# Two Binder Helices Against a Helix-Turn-Helix Domain

The target is a helix-turn-helix domain-containing protein, and the sequence shown may be one domain of it.

Target sequence: MTEGFTIQLPKVTEKKLLARYDTMVQKAIEKALEDKELYKPMVRMAGLCRFLDVSTTTIVKWQKAGMPHMVIDGVTLYDKRKVAQWLQQFER

Starting binder sequence: SLREAIRRRFRRQIRALRRIIRRRLGPEKAQLLLVYLRRRMEKPMDKMIEIIEEEEEEEEEEEEEEN

Here is the predicted structure of the unmutated complex.
Amino acid sequence: MTEGFTIQLPKVTEKKLLARYDTMVQKAIEKALEDKELYKPMVRMAGLCRFLDVSTTTIVKWQKAGMPHMVIDGVTLYDKRKVAQWLQQFER
Amino acid sequence: SLREAIRRRFRRQIRALRRIIRRRLGPEKAQLLLVYLRRRMEKPMDKMIEIIEEEEEEEEEEEEEEN
């Protein structure tokens, strides 16, 4: 009977939210481990957008701001590792 | 403060996983995986909270029907 006092609605809700968050993280890890494209270090614009979850407009802005890229025979390529290092300077 | 709790949990999970992931995949692949996870988990965090809260409202209705 008194155990109702130890399980408040906010605590139960928080437990459910954290459990769903853990599941979401686990699914993202499993998907990423199966995704061979994730581990390709060199990508074109579309691949970079998918990797960073941003729009092409954002990538163009970052490129103008100094984000590393390469142009070979008119094709623009991005090294995900160098882009990730460049992004670290803006982390708070 | 729920966002802060989730964010702290995410940081702890990533810190705990970093060593294991670097050992299994190597430092380059581990870097890519961790950046991918960070980008995907931060942006939709607010959206995830909204979805979970809506699902909990629906689950409360279902629990009332089951009881």
């Amino acid at each position: 009977m008194t155990e109702g006092f130890t399980i408040q609605l906010p605590k139960v809700t928080e437990k459910k939210l954290l459990a769903r968050y853990d599941t979401m993280v686990q699914k993202a890890i499993e998907k990423a481990l199966e995704d061979k494209e994730l581990y390709k270090p060199m990508v074109r614009m579309a691949g970079l957008c998918r990797f960073l979850d941003v729009s092409t407009t954002t990538i163009v802005k970052w490129q103008k701001a100094g984000m590393p890229h390469m142009v070979i025979d008119g094709v623009t390529l991005y090294d995900k590792r160098k882009v990730a290092q460049w992004l670290q300077q803006f982390e708070r | 403060s729920l966002r802060e709790a989730i964010r702290r949990r995410f940081r702890r999970q990533i810190r705990a996983l970093r060593r294991i992931i670097r050992r299994r995949l190597g430092p380059e692949k581990a870097q890519l995986l961790l950046v991918y996870l960070r980008r995907r988990m931060e942006k939709p965090m607010d959206k995830m909270i909204e979805i979970i809260e809506e699902e909990e409202e629906e689950e409360e209705e279902e629990e009332e029907e089951e009881n």

Every structure and every outcome described here is computed, not measured in an experiment.

## Helix 2 beside the target's M24

Round 1 makes two mutations in helix 2 of the binder, M41→L and I52→T. The starting design has no settled predicted pose, so what M41 and I52 touched cannot be read. Bottom line on M41→L with I52→T: improved predicted binding, and the pair is carried forward. L41 now rests against the target's M24, V25 and A28, while T52 touches the target's L17 and hydrogen-bonds to its R20. Leucine probably suits the nonpolar patch, and threonine can pair a small side chain with a polar contact, but the round does not separate the two.

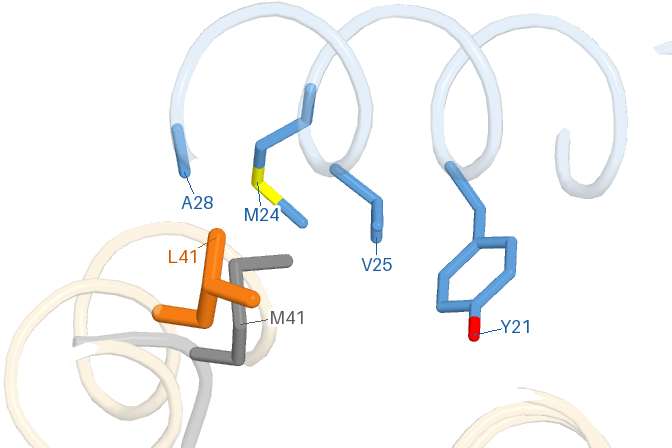
M41→L on the binder, with the old side chain in gray, the new one in orange and the target's Y21, M24, V25 and A28 in blue. These views use one predicted model apiece and draw its polar contacts as dashes; only those that persist from model to model count as bonds in the text.

Round 2 tests M48→H alone. In the parent sequence, M48 lies against the target's L17, R20, Y21 and M24. Under M48→H, the interface with the target is predicted to become weaker, and the parent sequence stands. The model no longer settles on a pose, so H48 has no contacts to report. Histidine is more polar than methionine, which is a likely handicap beside so much nonpolar surface.

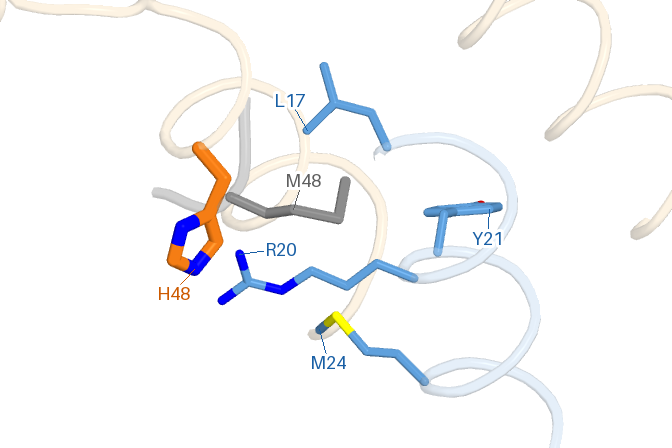
M48→H on the binder, with the target's L17, R20, Y21 and M24.

Round 3 combines R39→F, M48→H and I49→L. R39 hydrogen-bonds to the backbone of the target's L52 and rests on that residue, M48 has the contacts just described, and I49 touches the target's L17. What happens to predicted binding with this trio is that it goes down, so the parent sequence is kept. Again no pose settles. M48→H was enough to lower the prediction by itself, so the other two mutations cannot be judged here.

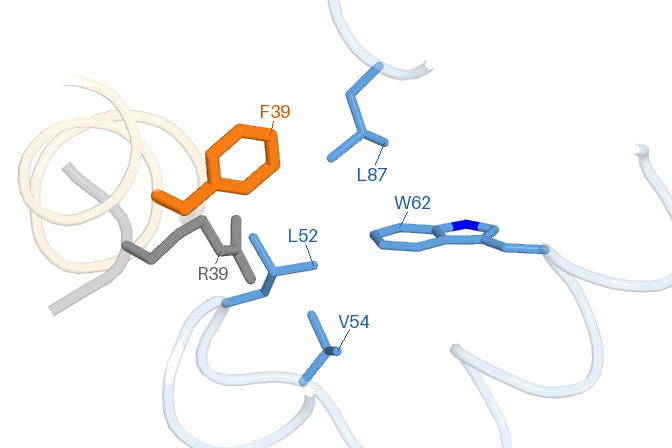
R39→F on the binder, with the target's L52, V54, W62 and L87.

## Helix 2 from Q31 to T52

Round 4 pairs Q31→L with R39→F. Q31 sits against the target's A84, and R39 has its L52 contacts. Bottom line on the pair: predicted binding unaffected, and the parent sequence stays. L31 still meets A84, and F39 meets the target's L52 and L87. The new nonpolar contact with L87 may offset the hydrogen bond that phenylalanine cannot make.

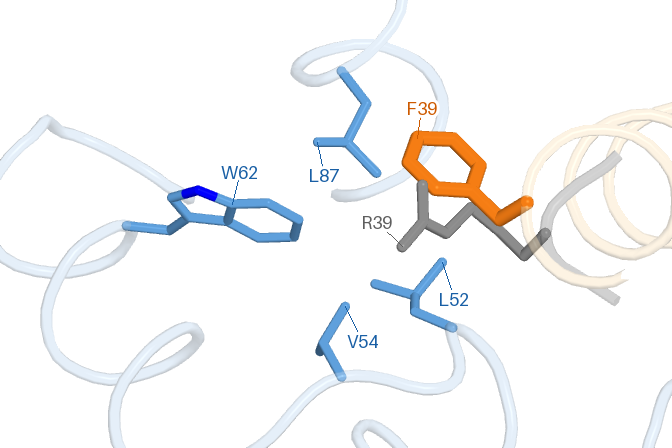
R39→F on the binder, with the target's L52, V54, W62 and L87.

Round 5 brings Q31→W, R38→N and T52→V together. Q31 touches the target's A84, R38 forms a salt bridge with its E91, and T52 touches L17 and hydrogen-bonds to R20. Under these three mutations, the interface with the target is predicted to become weaker, and the parent sequence remains. The pose is lost. Asparagine has no charge to offer E91 and valine cannot hydrogen-bond through its side chain, so lost polar contacts are a plausible cause, though tryptophan's bulk cannot be ruled out.

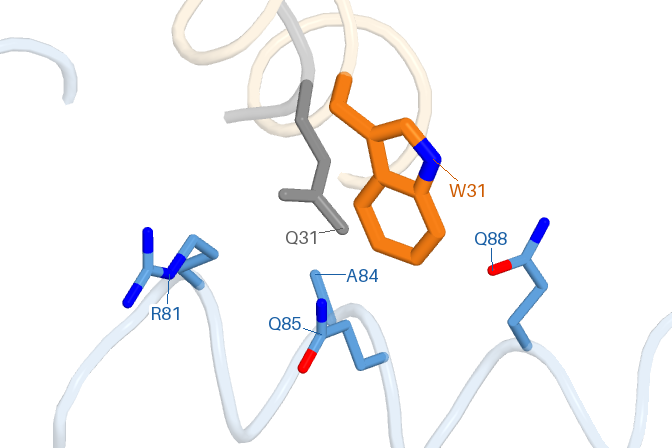
Q31→W on the binder, with the target's R81, A84, Q85 and Q88.

Round 6 joins K29→R and K47→F. K29 rests on the target's Y39, while K47 has no lasting contact. What happens to binding with this pair is that it is predicted to go down, so neither mutation is carried forward. No pose settles, and the parent's contacts do not explain why: arginine keeps lysine's positive charge, and K47 had little to lose.

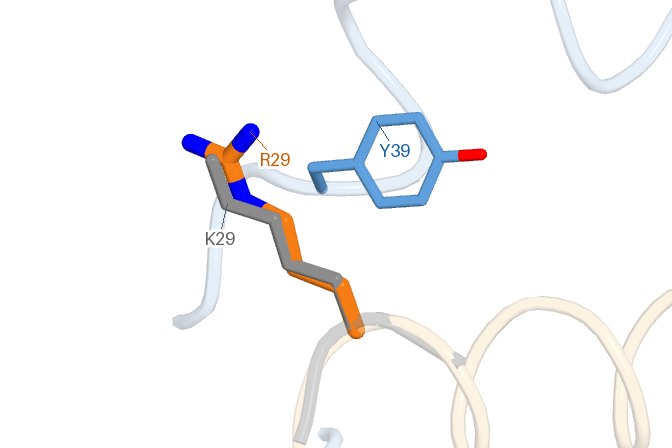
K29→R on the binder, with the target's Y39.

## Charges along helix 2

Round 7 makes E28→Q, R38→K and E55→V. E28 forms a salt bridge with the target's R81, R38 forms one with E91, and E55 forms them with K16 and R20. Bottom line on the trio: poorer predicted binding, and the parent sequence is retained. No pose settles. Two of the three mutations remove a negative charge that faced positive target residues, which probably matters more than R38→K, where the charge is kept.

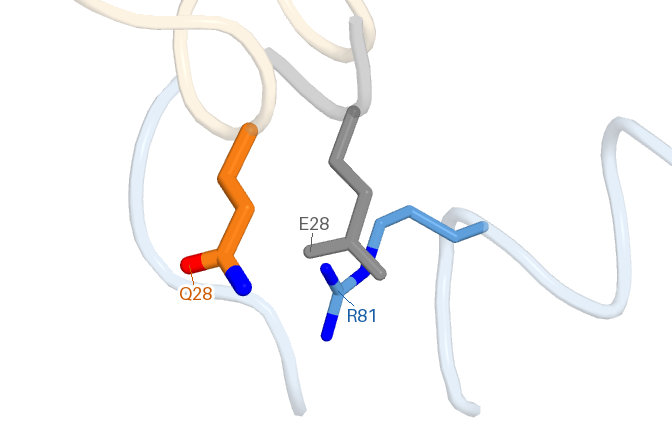
E28→Q on the binder, with the target's R81.

Round 8 pairs Q31→Y with I49→M. Q31 touches the target's A84 and I49 its L17. Under this pair, the interface with the target is predicted to become neither stronger nor weaker, and the parent sequence stands. Y31 reaches R81, A84 and Q85 and hydrogen-bonds to Q88, while M49 keeps L17. The extra contacts bring no predicted gain, and the model does not show why.

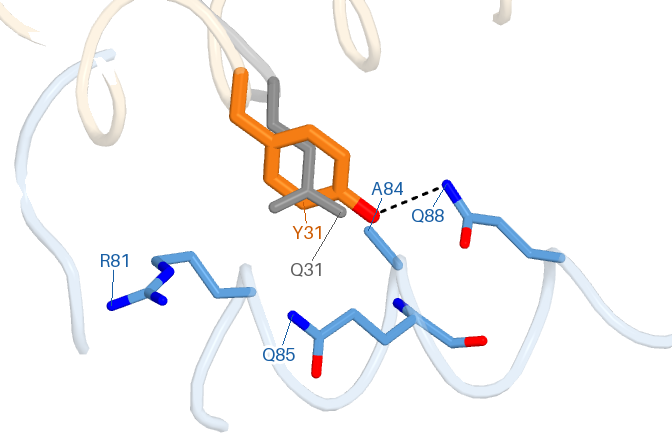
Q31→Y on the binder, with the target's R81, A84, Q85 and Q88.

Round 9 tests E59→V alone, in the binder's glutamate-rich tail. E59 forms a salt bridge with the target's K16. What happens to predicted binding with E59→V is that it stays put, and the parent sequence is unchanged. V59 has no lasting contact. Other glutamates in the tail may make this single charge dispensable.

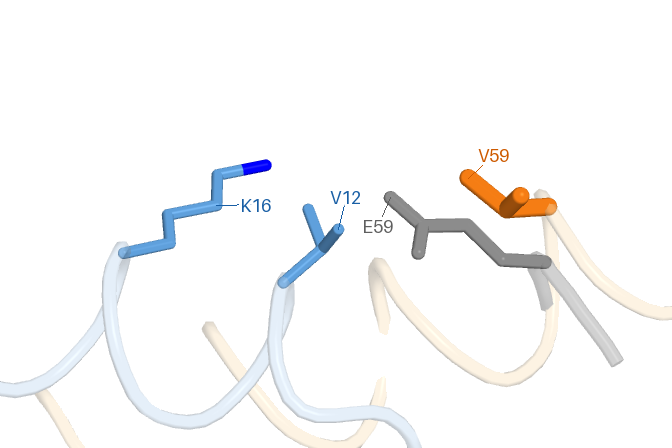
E59→V on the binder, with the target's V12 and K16.

## Helix 1 and the loop

Round 10 changes both helices, with I6→W and R9→I in helix 1 and L37→D in helix 2. I6 lies against the target's L17, L18 and Y21. R9 touches L18 and Y21 and forms a salt bridge with D22, and L37 sits on A28 and I29. Bottom line on this trio: poorer predicted binding, so the parent sequence is kept. The pose is lost. R9→I gives up a charge that matched D22, and L37→D puts one among nonpolar residues; either could be responsible.

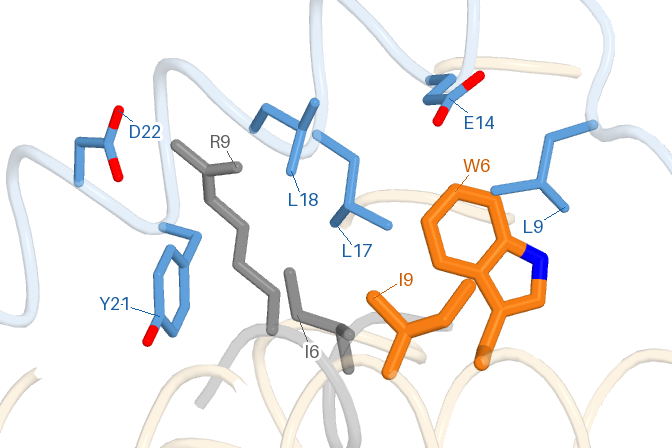
I6→W and R9→I on the binder, laid onto the earlier design's pose, with the target's L9, E14, L17, L18, Y21 and D22.

Round 11 combines G26→S in the loop with K29→R and P44→I in helix 2. G26 has no lasting contact, K29 rests on the target's Y39, and P44 touches its M24. Under this trio, the interface with the target is predicted to become much stronger, and all three mutations join the parent sequence. R29 keeps Y39, while I44 touches Y21, M24 and V25. The binder's K43 also gains a hydrogen bond to the backbone of D53, though R38 loses its salt bridge with E91. Isoleucine offers more nonpolar surface than proline and fits a helix better, a likely but unisolated contribution.

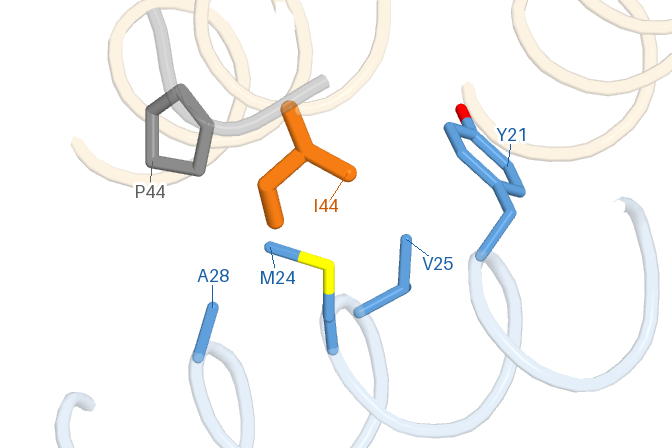
P44→I on the binder, with the target's Y21, M24, V25 and A28.

Round 12 makes A5→Y in helix 1 with I51→D and E59→Q in helix 2. A5 rests on the target's E14, I51 only grazes R20, and E59 now forms a salt bridge with K11. What happens to predicted binding with these mutations is that it goes down sharply, and the parent sequence stays. Y5 has only a marginal contact with E14, D51 still grazes R20, and Q59 touches nothing lasting. The binder's L2 loses E14, and its I6 loses L17 and Y21. Tyrosine's bulk may be poorly accommodated at position 5, but I51→D remains a possible culprit.

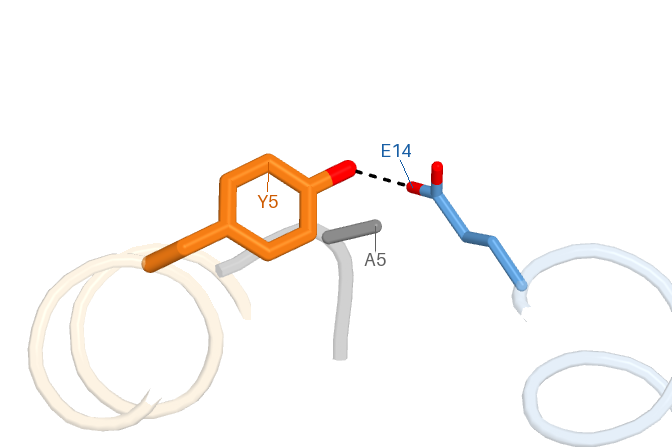
A5→Y on the binder, with the old binder laid onto the new pose and the target's E14 shown.

Round 13 tests I6→F alone. I6 sits against the target's L17 and Y21. Bottom line on I6→F: predicted binding unaffected, with the parent sequence retained. F6 touches L17, L18 and Y21, but the binder's L2 gives up L17 and its R9 gives up L18. One nonpolar side chain seems to replace another with no net benefit.

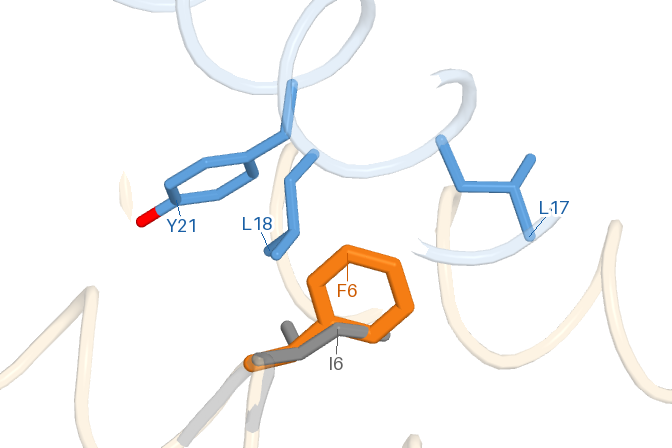
I6→F on the binder, with the target's L17, L18 and Y21.

## The middle of helix 2 around Y36

Round 14 pairs Q31→D with Y36→I. Q31 touches the target's A84, while Y36 lies against A32, L38 and F51. Under this pair, the interface with the target is predicted to become much weaker, so the parent sequence stands. D31 gains a salt bridge with R81, but I36 keeps only F51. The binder's R39 also loses its hydrogen bond to the backbone of L52. Isoleucine is smaller than tyrosine and not aromatic, which probably costs more than the new salt bridge returns.

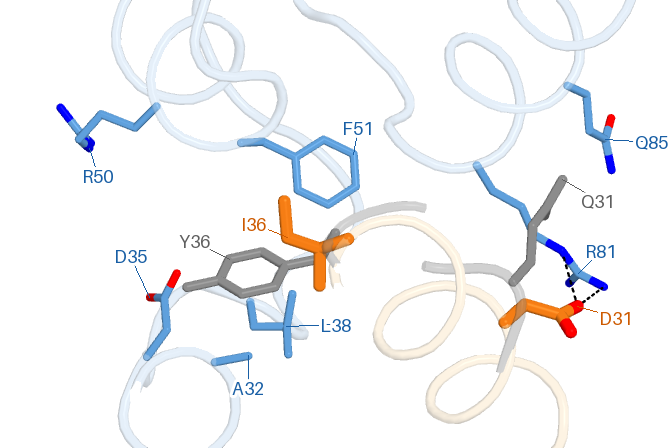
Y36→I and Q31→D on the binder, with the target's A32, D35, L38, R50, F51, R81 and Q85.

Round 15 makes Y36→F, R39→F and E42→Y. Y36 has the contacts just given, R39 hydrogen-bonds to the backbone of L52, and E42 only brushes R92. What happens to predicted binding with this trio is that it goes down by a large margin, and the parent sequence remains. F36 keeps all three of its neighbors, F39 touches L52 and L87, and Y42 has no lasting contact. Phenylalanine lacks tyrosine's hydroxyl and arginine's charge, yet the contacts alone do not explain so large a drop.

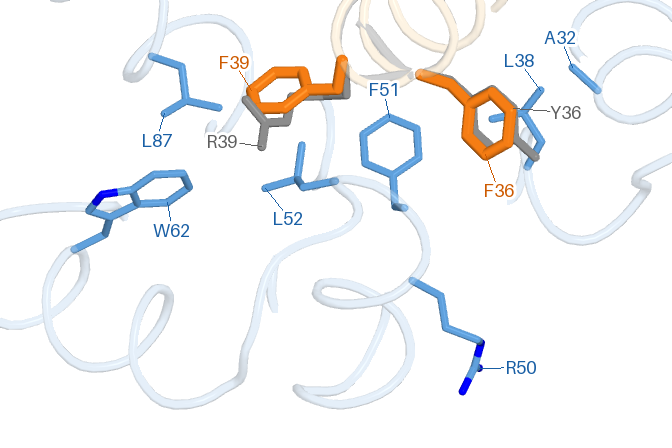
Y36→F and R39→F on the binder, with the target's A32, L38, R50, F51, L52, W62 and L87.

## Helix 2 from E28 to K47

Round 16 pairs R29→L with I44→Y. R29 rests on the target's Y39, and I44 on Y21, M24 and V25. Bottom line on the pair: much poorer predicted binding, and the parent sequence is kept. No pose settles. Leucine lacks arginine's charge and tyrosine is bulkier than isoleucine, so either change could hurt.

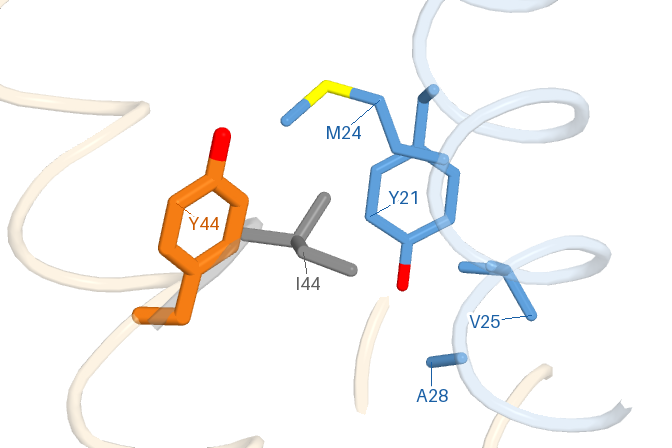
I44→Y on the binder, laid onto the earlier design's pose, with the target's Y21, M24, V25 and A28.

Round 17 combines E28→M, L37→K and I44→H. E28 forms its salt bridge with the target's R81, L37 touches I29 and A32, and I44 holds its three neighbors. Under this trio, the interface with the target is predicted to become much weaker, and the parent sequence stays. The pose is lost. One mutation removes a matched charge and the other two put polar groups on nonpolar surface, so the blame cannot be divided.

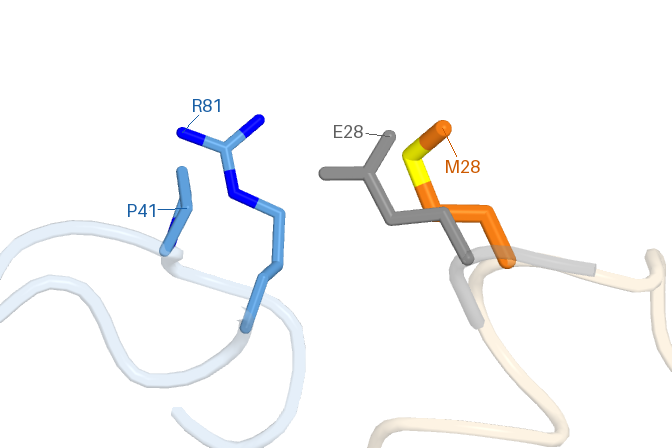
E28→M on the binder, laid onto the earlier design's pose, with the target's P41 and R81.

Round 18 tests K47→F alone. K47 makes only slight contact with the target's M24. What happens to predicted binding with K47→F is that it goes up, and the mutation is carried forward. F47 rests firmly on M24, where an aromatic ring probably suits methionine better than a charged lysine does. The same mutation sat in a losing pair in round 6, before S26 and I44 were present, so its value may depend on its surroundings.

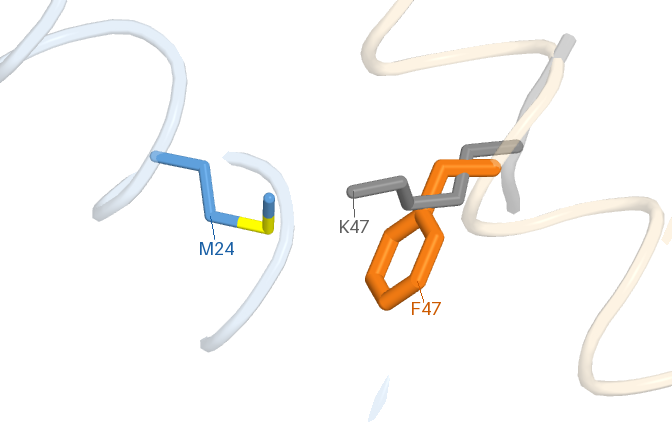
K47→F on the binder, with the target's M24.

The overall best design is therefore the one from round 18. It carries M41→L, I52→T, G26→S, K29→R, P44→I and K47→F, and it is predicted to bind far better than the starting design.

Final binder sequence: SLREAIRRRFRRQIRALRRIIRRRLSPERAQLLLVYLRRRLEKIMDFMIEITEEEEEEEEEEEEEEN

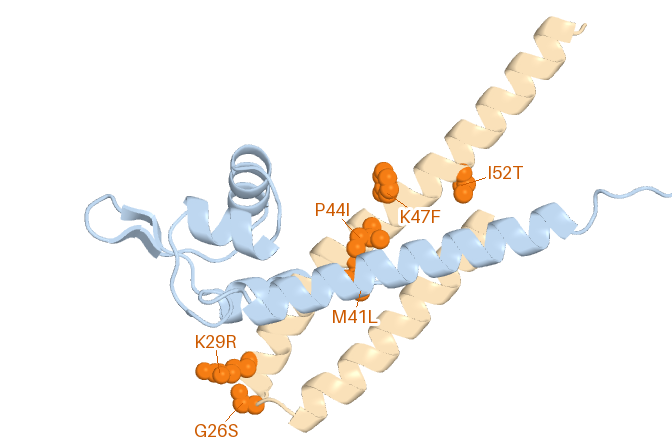
The whole final complex, with the target in pale blue, the binder in pale orange and the side chains that differ from the start as orange spheres.

## What this target wants from a binder

The predictions favor a nonpolar strip on helix 2 facing the target's L17, Y21, M24 and V25. L41, I44, F47 and M48 supply it. The evidence is clearest for F47, which helps alone in the later parent sequence, and for M48, where histidine hurts alone. At position 44, isoleucine arrives in a winning group, while tyrosine and histidine appear only in losing ones.

On helix 1, position 6 wants a nonpolar side chain, and isoleucine and phenylalanine are predicted to serve equally well. R9 pairs with the target's D22, and its one replacement, isoleucine, fell in a losing group.

Further along helix 2, Y36 fits against A32, L38 and F51 and also hydrogen-bonds to D35 in the final model. Both of its replacements came in heavily losing groups, so keeping tyrosine is the cautious choice. L37 is best left nonpolar, since aspartate and lysine each appeared in losing groups. E28 is best left acidic to face R81, with the same caveat.

Some positions look more forgiving. Q31 accepts leucine or tyrosine in groups with no predicted change, and E59 can become valine alone without predicted loss. R39 is unresolved, because phenylalanine there was neutral in one group and part of two losing ones.

What the predictions advise against is a polar side chain in the strip around M24, a charge at position 37, and the loss of an acidic partner for R81. They also caution that added contacts, as with Y31, do not guarantee a gain in predicted binding.